# Substitutions in an antibody Fv directed at a tetratricopeptide repeat protein

The target was a tetratricopeptide repeat protein from Planctomycetota.

Target sequence: MSEIETLVAQQKWKRAQALLQRELLSSPTDHWVWFTLSLTYYEQKQYEQALECSKRAVQLQPDCPLALWHYAGALSMTGREEAAVAIWTVLLEMDIKQVAHGDCGEGMDWALRLINDVQYRLGRYFQRRGKTDLACAAFEKYLHNRAHGVESTYDQRPVKAYLAGTRVAR

Starting Fv, numbered sequentially along each chain (H: heavy, L: light): VH: QVQLVQSGAEVKKPGSSVKVSCKASGGNFNYLIFSWVRQAPGQGLEWMGGIDPEVGTKNYAQKFQGRVTITADESSAYMELSSLRSEDTAVYYCATNDEWSGTWGLEYWGQGTLVTVSS VL: DIQMTQSPSTLSASVGDRVTITCRASQNINRDLAWYQQKPGKAPNLLIYKAYNLYTGVPSRFSGSGSGTEFTLTISSLQPDDLATYYCQQEYDDITFGQGTKVEVK

Predicted complex (target, then binder):
Amino acid sequence: MSEIETLVAQQKWKRAQALLQRELLSSPTDHWVWFTLSLTYYEQKQYEQALECSKRAVQLQPDCPLALWHYAGALSMTGREEAAVAIWTVLLEMDIKQVAHGDCGEGMDWALRLINDVQYRLGRYFQRRGKTDLACAAFEKYLHNRAHGVESTYDQRPVKAYLAGTRVAR
Amino acid sequence: QVQLVQSGAEVKKPGSSVKVSCKASGGNFNYLIFSWVRQAPGQGLEWMGGIDPEVGTKNYAQKFQGRVTITADESSAYMELSSLRSEDTAVYYCATNDEWSGTWGLEYWGQGTLVTVSS
Amino acid sequence: DIQMTQSPSTLSASVGDRVTITCRASQNINRDLAWYQQKPGKAPNLLIYKAYNLYTGVPSRFSGSGSGTEFTLTISSLQPDDLATYYCQQEYDDITFGQGTKVEVK
């Protein structure tokens, strides 16, 4: 639809970013512009700038699943992992129909993928901290969803390797 | 952005072991998942195993179970292959991807290490 | 292990031709498939991941398609720089590669 959305779909991050920065001049309180700008920084691995933009998006619209997702991702990638976990937990507790069709919702397939990506993120957080029961719980839900056709941004192979090793050690 | 530099070529006798190193630079090492892939002369690619260095999780191809050991430290991955035979003559590659990029394929490859096994 | 079977083994084509390489998995792998290009004496380069996602910097004449057990790599108009061996690799479980397809100039 918009030129910005087209550039994002094509992964033209610098071009999308430039247009989003101009859009802020006329739309400084549009949380969609802020979390989309955050995405462009995030994909360029500029995580502190992504954090600043996603924080503003959440301040403007605290119930938006996309704003929350971008903020949690930026928190995680900047070493603020406990804060990220708090937000991932909020996302998991939301009604999936509200995530899919509520404010900023992009449909059921998108919502299911977003929630499955949260399971992956939580599993990795707990795995890195040696919280084996919690890591296994998140990863088992992740693999269950993958087996039932739910997509993910993240690769299932390291998850399968981890769970196989955990069963042997028990 | 990530660069992988492997140790130099090796000539080995049957029955011995070889350890190939793979030093990573650029990017964030903690995000990298490593694989070892070999290619015998004139042949295709064969995965040997992999490691997640941050948490130590490893897995090995069934063919190499018991002969291969994959390890890592803060900047490098290592592959050791024991009980070498002439059919182990190959170029050995390390390869990796950034877990968070959403790219599942092997994004970055080392230059390869030729291991020749002959008497 | 999931077996990956490529065809053809060797393909001769002229510059400008449309080239199609196929890869078949021994079981359903959803869309969990990557394609690589390898030139003589060099390490492989990632072309496509998740069956149809073009990796950064790869020319748009490359495309991938398929799901389940049948996958295709297409080069819409073959260029001299595309002469190489191509491998598929399943991303569903422990990595396995196809045997490779060598693309040669006719």

All structures and outcomes below were computed, not measured, and real binding may differ.

## CDR-H2 and CDR-H3 at the target's Arg124 helix

Design 1 carried H:V55F and was predicted to perform far worse against the target than its parent, the starting Fv. In CDR-H2, H:Val55 had packed against target Gln127 and Arg128. The variant could not be placed reliably, so crowding of this helix by the larger ring was only an inference.

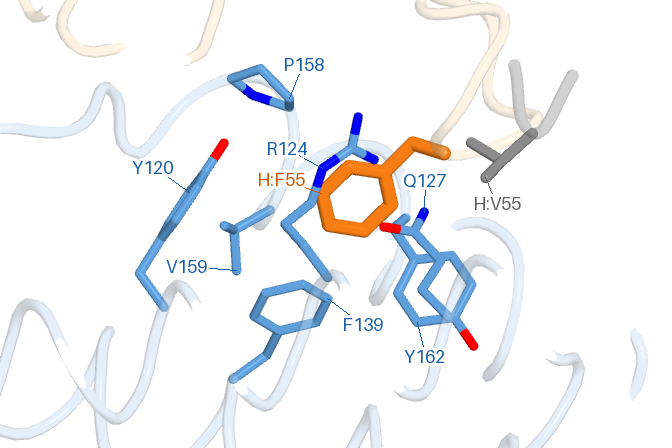
H:V55F overlaid on the parent's pose near target Arg124, Gln127 and Tyr162, with the old side chain gray, the new one orange and target residues blue. Each close-up shows one of several predicted models, with close polar atoms joined by dashes; the text follows the consensus of the predictions, so the two can differ.

In design 2, H:E99W, predicted recognition was much poorer than in the parent. H:Glu99 of CDR-H3 had hydrogen-bonded to target Tyr120 and formed a salt bridge with Arg124. Tryptophan packed against both and reached Tyr154, but made neither polar bond. Its neighbor H:Trp100 also lost some packing, and new bonds elsewhere apparently did not compensate.

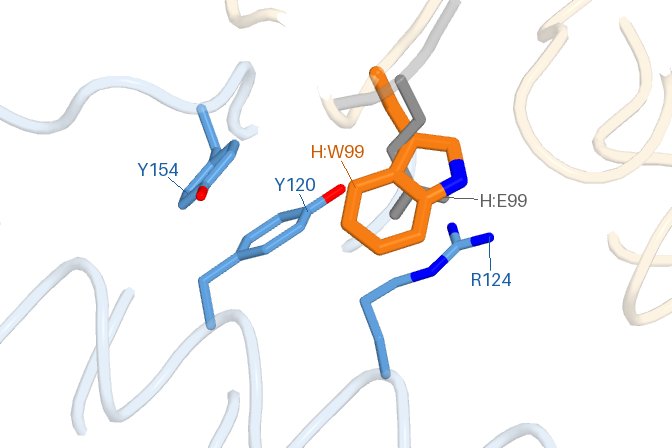
H:E99W beside target Tyr120, Arg124 and Tyr154.

## The light-chain loops and accompanying heavy-chain sites

With L:D93I, design 3, predicted binding fell sharply. L:Asp93 in CDR-L3 had only grazed target Arg157 and Lys160, and the variant had no dependable pose. Direct contacts explained little, although an acid plausibly suited these basic neighbors better than a hydrophobic group did.

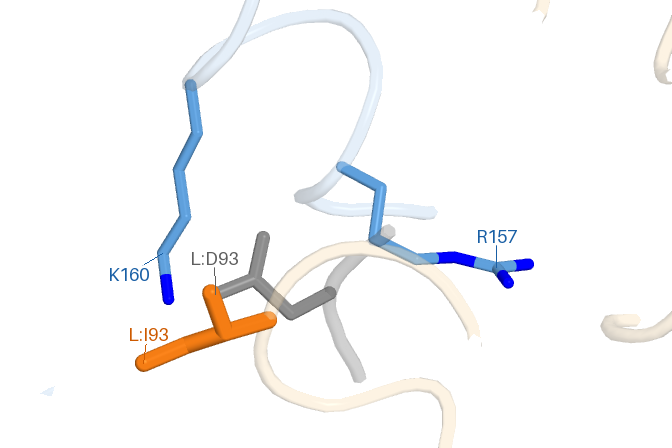
L:D93I near target Arg157 and Lys160.

Design 4 combined H:N59R and L:D32L, which the model suggested made the Fv a weaker binder than the parent. H:Arg59 rested on target Ala161, as the asparagine had. In CDR-L1, leucine gave up the salt bridge from L:Asp32 to target Arg146 and made only glancing contact. That lost charge pair was a plausible cause, but neither substitution was tested alone.

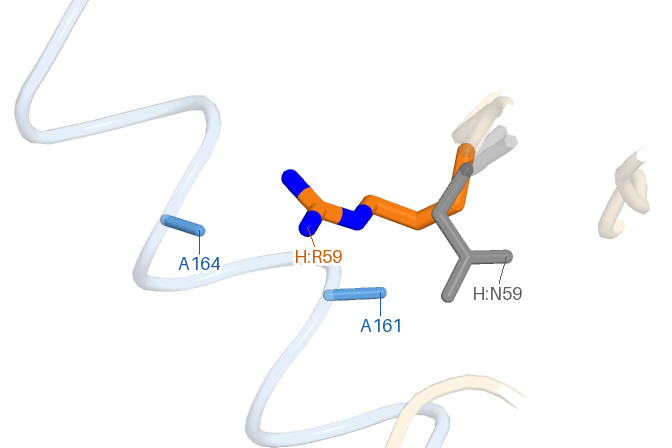
H:N59R near target Ala161 and Ala164.

For design 5, H:D98T with L:Y92R, the prediction was strongly unfavorable. H:Asp98 had formed a salt bridge with target Lys45, and L:Tyr92 had backbone hydrogen bonds with Gln156 and Lys160. No trustworthy pose emerged. Removing an acid and adding a base, each near a target lysine, could both have been costly.

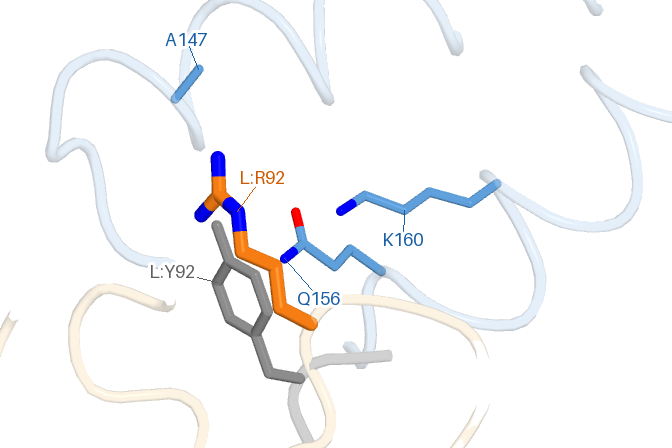
L:Y92R near target Ala147, Gln156 and Lys160.

Design 6, bearing L:R31K and L:Q90T, was predicted to perform far below the parent. L:Arg31 had paired with target Glu151, whereas L:Gln90 had scarcely reached Arg157. The variant's placement was uncertain, and because lysine retained the positive charge, the parent's contacts offered no clear explanation.

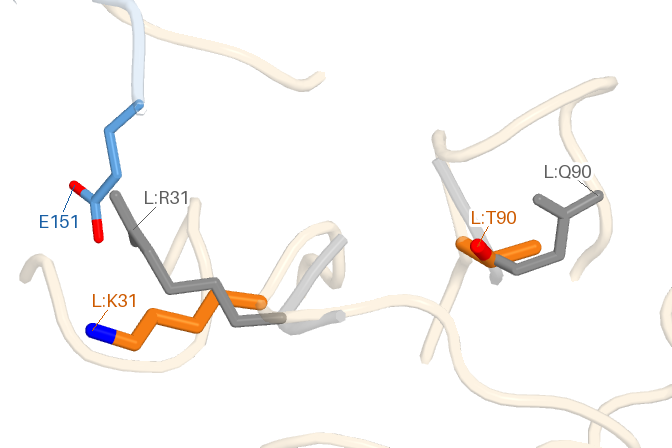
L:R31K and L:Q90T, shown with target Glu151.

In design 7, L:R31L, predicted recognition was about equal to the parent's. Leucine merely brushed target Glu151, so that salt bridge appeared dispensable. This cast suspicion on L:Q90T in design 6, without proving it responsible. The starting Fv remained the parent.

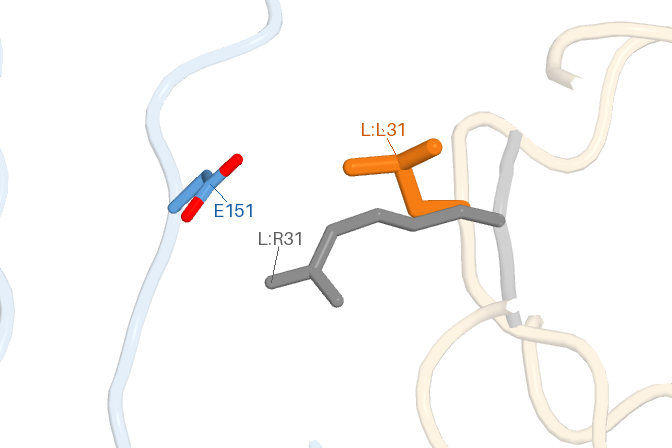
L:R31L beside target Glu151.

## CDR-H3 and surrounding loops

H:E99Y, design 8, sent predicted binding steeply down. Tyrosine hydrogen-bonded to target Arg124 and packed against it, but lacked the glutamate's salt bridge and its contacts with Tyr120. Together with design 2, this suggested that a neutral aromatic could not stand in for the carboxylate.

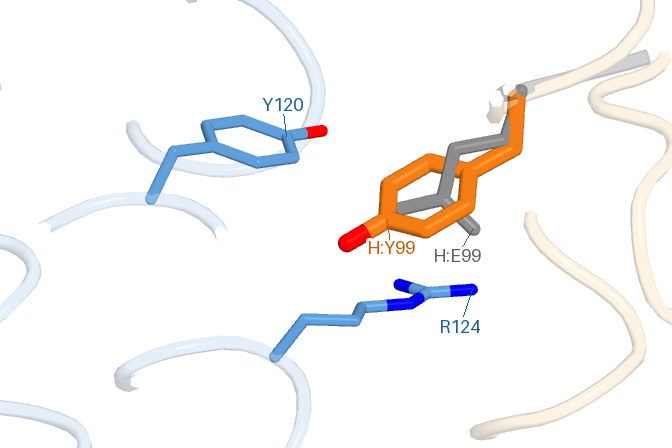
H:E99Y beside target Tyr120 and Arg124.

Design 9 paired H:G102R with L:D32P and was expected to bind far more weakly than the parent. H:Gly102 had lightly touched target Thr153, and L:Asp32 had paired with Arg146. No pose was well supported. Arginine may have crowded the site, while proline removed the acid and would restrict the CDR-L1 backbone; their effects could not be separated.

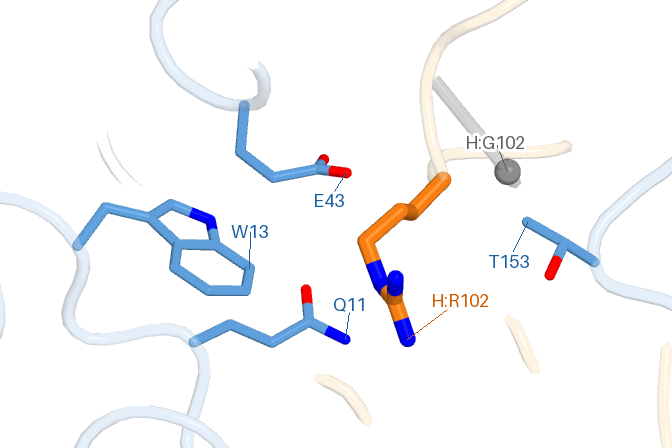
H:G102R near target Gln11, Trp13, Glu43 and Thr153.

For design 10, H:W104N, the prediction was favorable, and this variant became the parent. H:Trp104 had lain along the target loop from Thr153 to Asp155, hydrogen-bonding to the Thr153 backbone and, through its own backbone, to Arg157. Asparagine kept only the packing on Asp155, while L:Asn30 gained a hydrogen bond to the backbone of target Arg146. The contacts did not readily explain the gain, though a smaller residue may have let the Fv settle more comfortably.

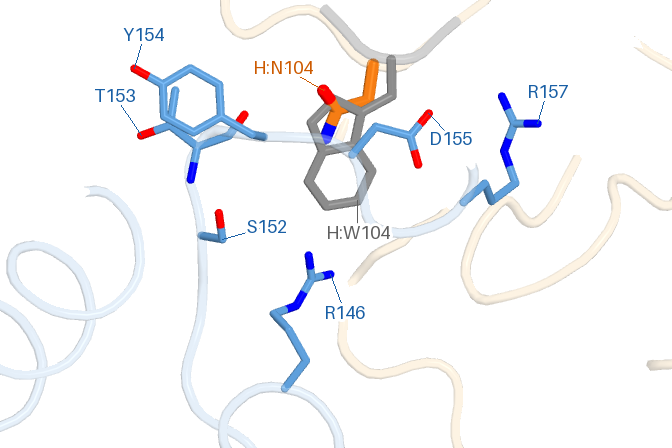
H:W104N beside target Thr153, Tyr154, Asp155 and Arg157.

Design 11 added H:Y31N and H:N104E and was predicted to perform far worse than its new parent. H:Tyr31 in CDR-H1 had packed on target Met77, and H:Asn104 on Asp155. The modelled placement was unreliable. Either the loss of a ring against methionine or a new acid beside aspartate could have contributed.

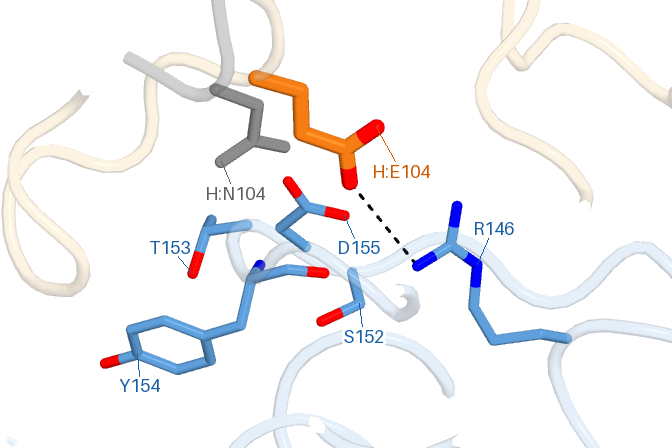
H:N104E near target Arg146, Thr153 and Asp155.

In design 12, H:E99Y with L:Y92Q, predicted recognition was much poorer than in the parent. H:Tyr99 hydrogen-bonded to target Arg124 and, by a backbone bond, to Tyr120, but the salt bridge was again absent. L:Gln92 kept the backbone bond with target Lys160 and lost the one with Gln156. The result agreed with design 8, leaving the role of L:Y92Q unresolved.

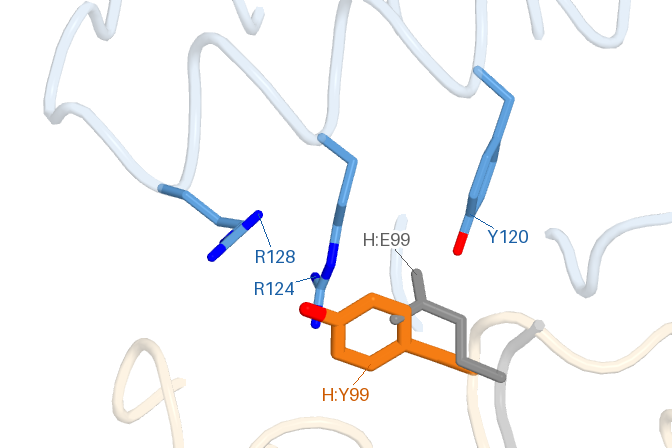
H:E99Y near target Tyr120, Arg124 and Arg128.

## CDR-H2 and the contacts along the target's Glu151 loop

With H:D52W and L:R31S, design 13, predicted binding rose, and both were carried forward. H:Trp52 exchanged the aspartate's salt bridge to target Arg124 for packing on Arg124 and Pro158. H:Glu54 picked up a salt bridge to that arginine, perhaps freeing position 52 for a ring. L:Ser31 replaced the salt bridge to target Glu151 with a hydrogen bond. Neither substitution could be credited alone.

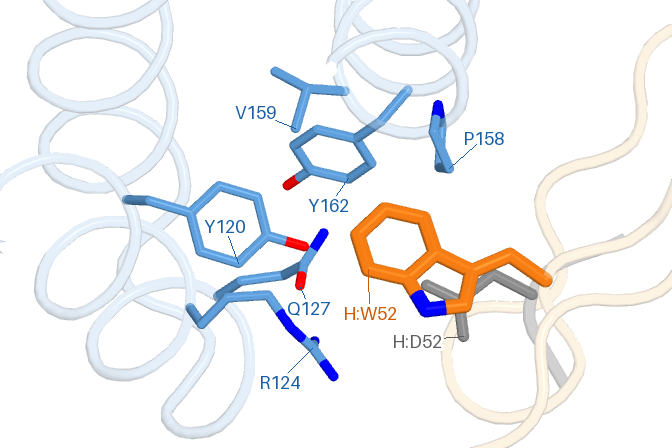
H:D52W near target Tyr120, Arg124, Pro158 and Tyr162.

Design 14 introduced H:T103P and L:N30L, which were predicted to strengthen binding over design 13, and it became the parent. Position H:103 had no persistent target contact before or after, though proline may have stiffened CDR-H3. L:Leu30 traded the asparagine's bond to the target Arg146 backbone for packing on Gly149 and Glu151. H:Trp52 also shifted from target Arg124 to Arg157. The two contributions were not separated.

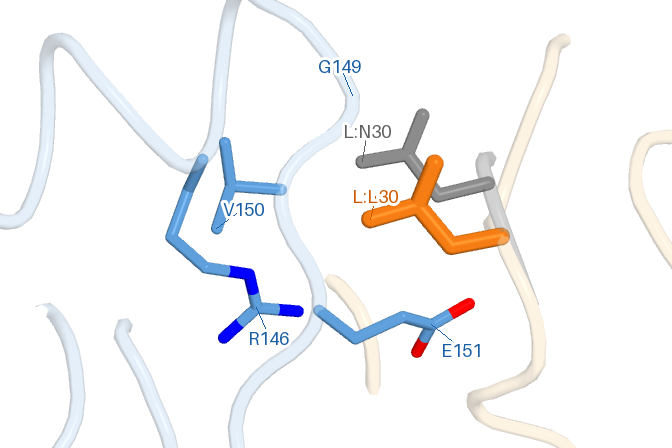
L:N30L beside target Arg146, Gly149, Val150 and Glu151.

For design 15, L:K50V, the prediction was highly unfavorable. L:Lys50 in CDR-L2 had hydrogen-bonded to the backbone of target Ser152. The variant had no credible pose, but a short, nonpolar valine side chain could not have supplied that bond, which may account for the decline.

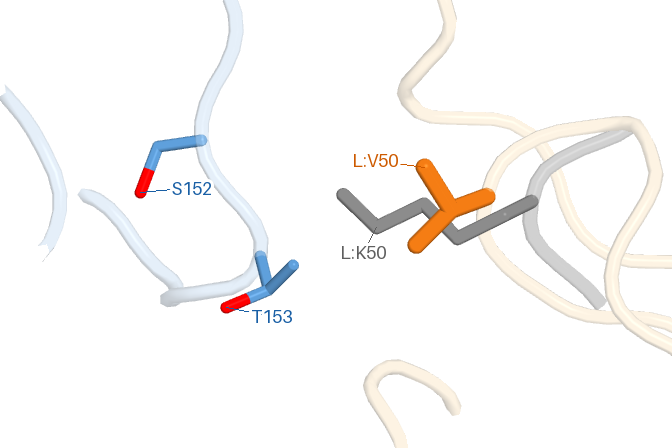
L:K50V near target Ser152 and Thr153.

## The interface as a whole

Design 14 was the best overall, carrying H:D52W, H:T103P, H:W104N, L:N30L and L:R31S. It was predicted to bind far better than the starting Fv, and its interface was modelled with confidence.

Final sequence: VH: QVQLVQSGAEVKKPGSSVKVSCKASGGNFNYLIFSWVRQAPGQGLEWMGGIWPEVGTKNYAQKFQGRVTITADESSAYMELSSLRSEDTAVYYCATNDEWSGPNGLEYWGQGTLVTVSS VL: DIQMTQSPSTLSASVGDRVTITCRASQNILSDLAWYQQKPGKAPNLLIYKAYNLYTGVPSRFSGSGSGTEFTLTISSLQPDDLATYYCQQEYDDITFGQGTKVEVK

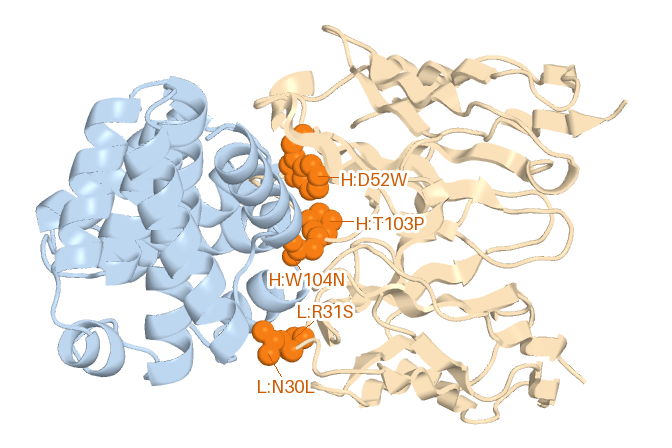
The final complex, with the target pale blue, the Fv pale orange and side chains differing from the start shown as orange spheres.

The predictions favored acids opposite the target's basic residues. The clearest case was H:Glu99, which engaged target Tyr120 and Arg124. In the final model, H:Glu54 also paired with target Arg124 and Arg128, H:Asp98 with Lys45, L:Asp32 with Arg146, and L:Asp93 with Lys160. Not every charge pair was needed, since those from H:52 and L:31 were given up along the way.

Aromatic packing came from H:Tyr31 on target Met77, H:Trp52 on Arg157 and Pro158, and H:Trp100, never substituted, among Met77, Tyr120, Arg121, Arg124 and Tyr154. At H:55, compact valine was preferred to phenylalanine.

Along the target loop from Gly149 to Asp155, the predictions favored modest packing and hydrogen bonding: L:Leu30 on Gly149 and Glu151, L:Ser31 to Glu151, L:Lys50 to the Ser152 backbone, and H:Asn104, in place of tryptophan, to the Thr153 backbone.

The changes the predictions most clearly argued against were aromatics at H:99, phenylalanine at H:55, isoleucine at L:93 and valine at L:50. Removing the acid at H:98 or L:32, or adding one at H:104, also looked unpromising, although these were tested only alongside other substitutions.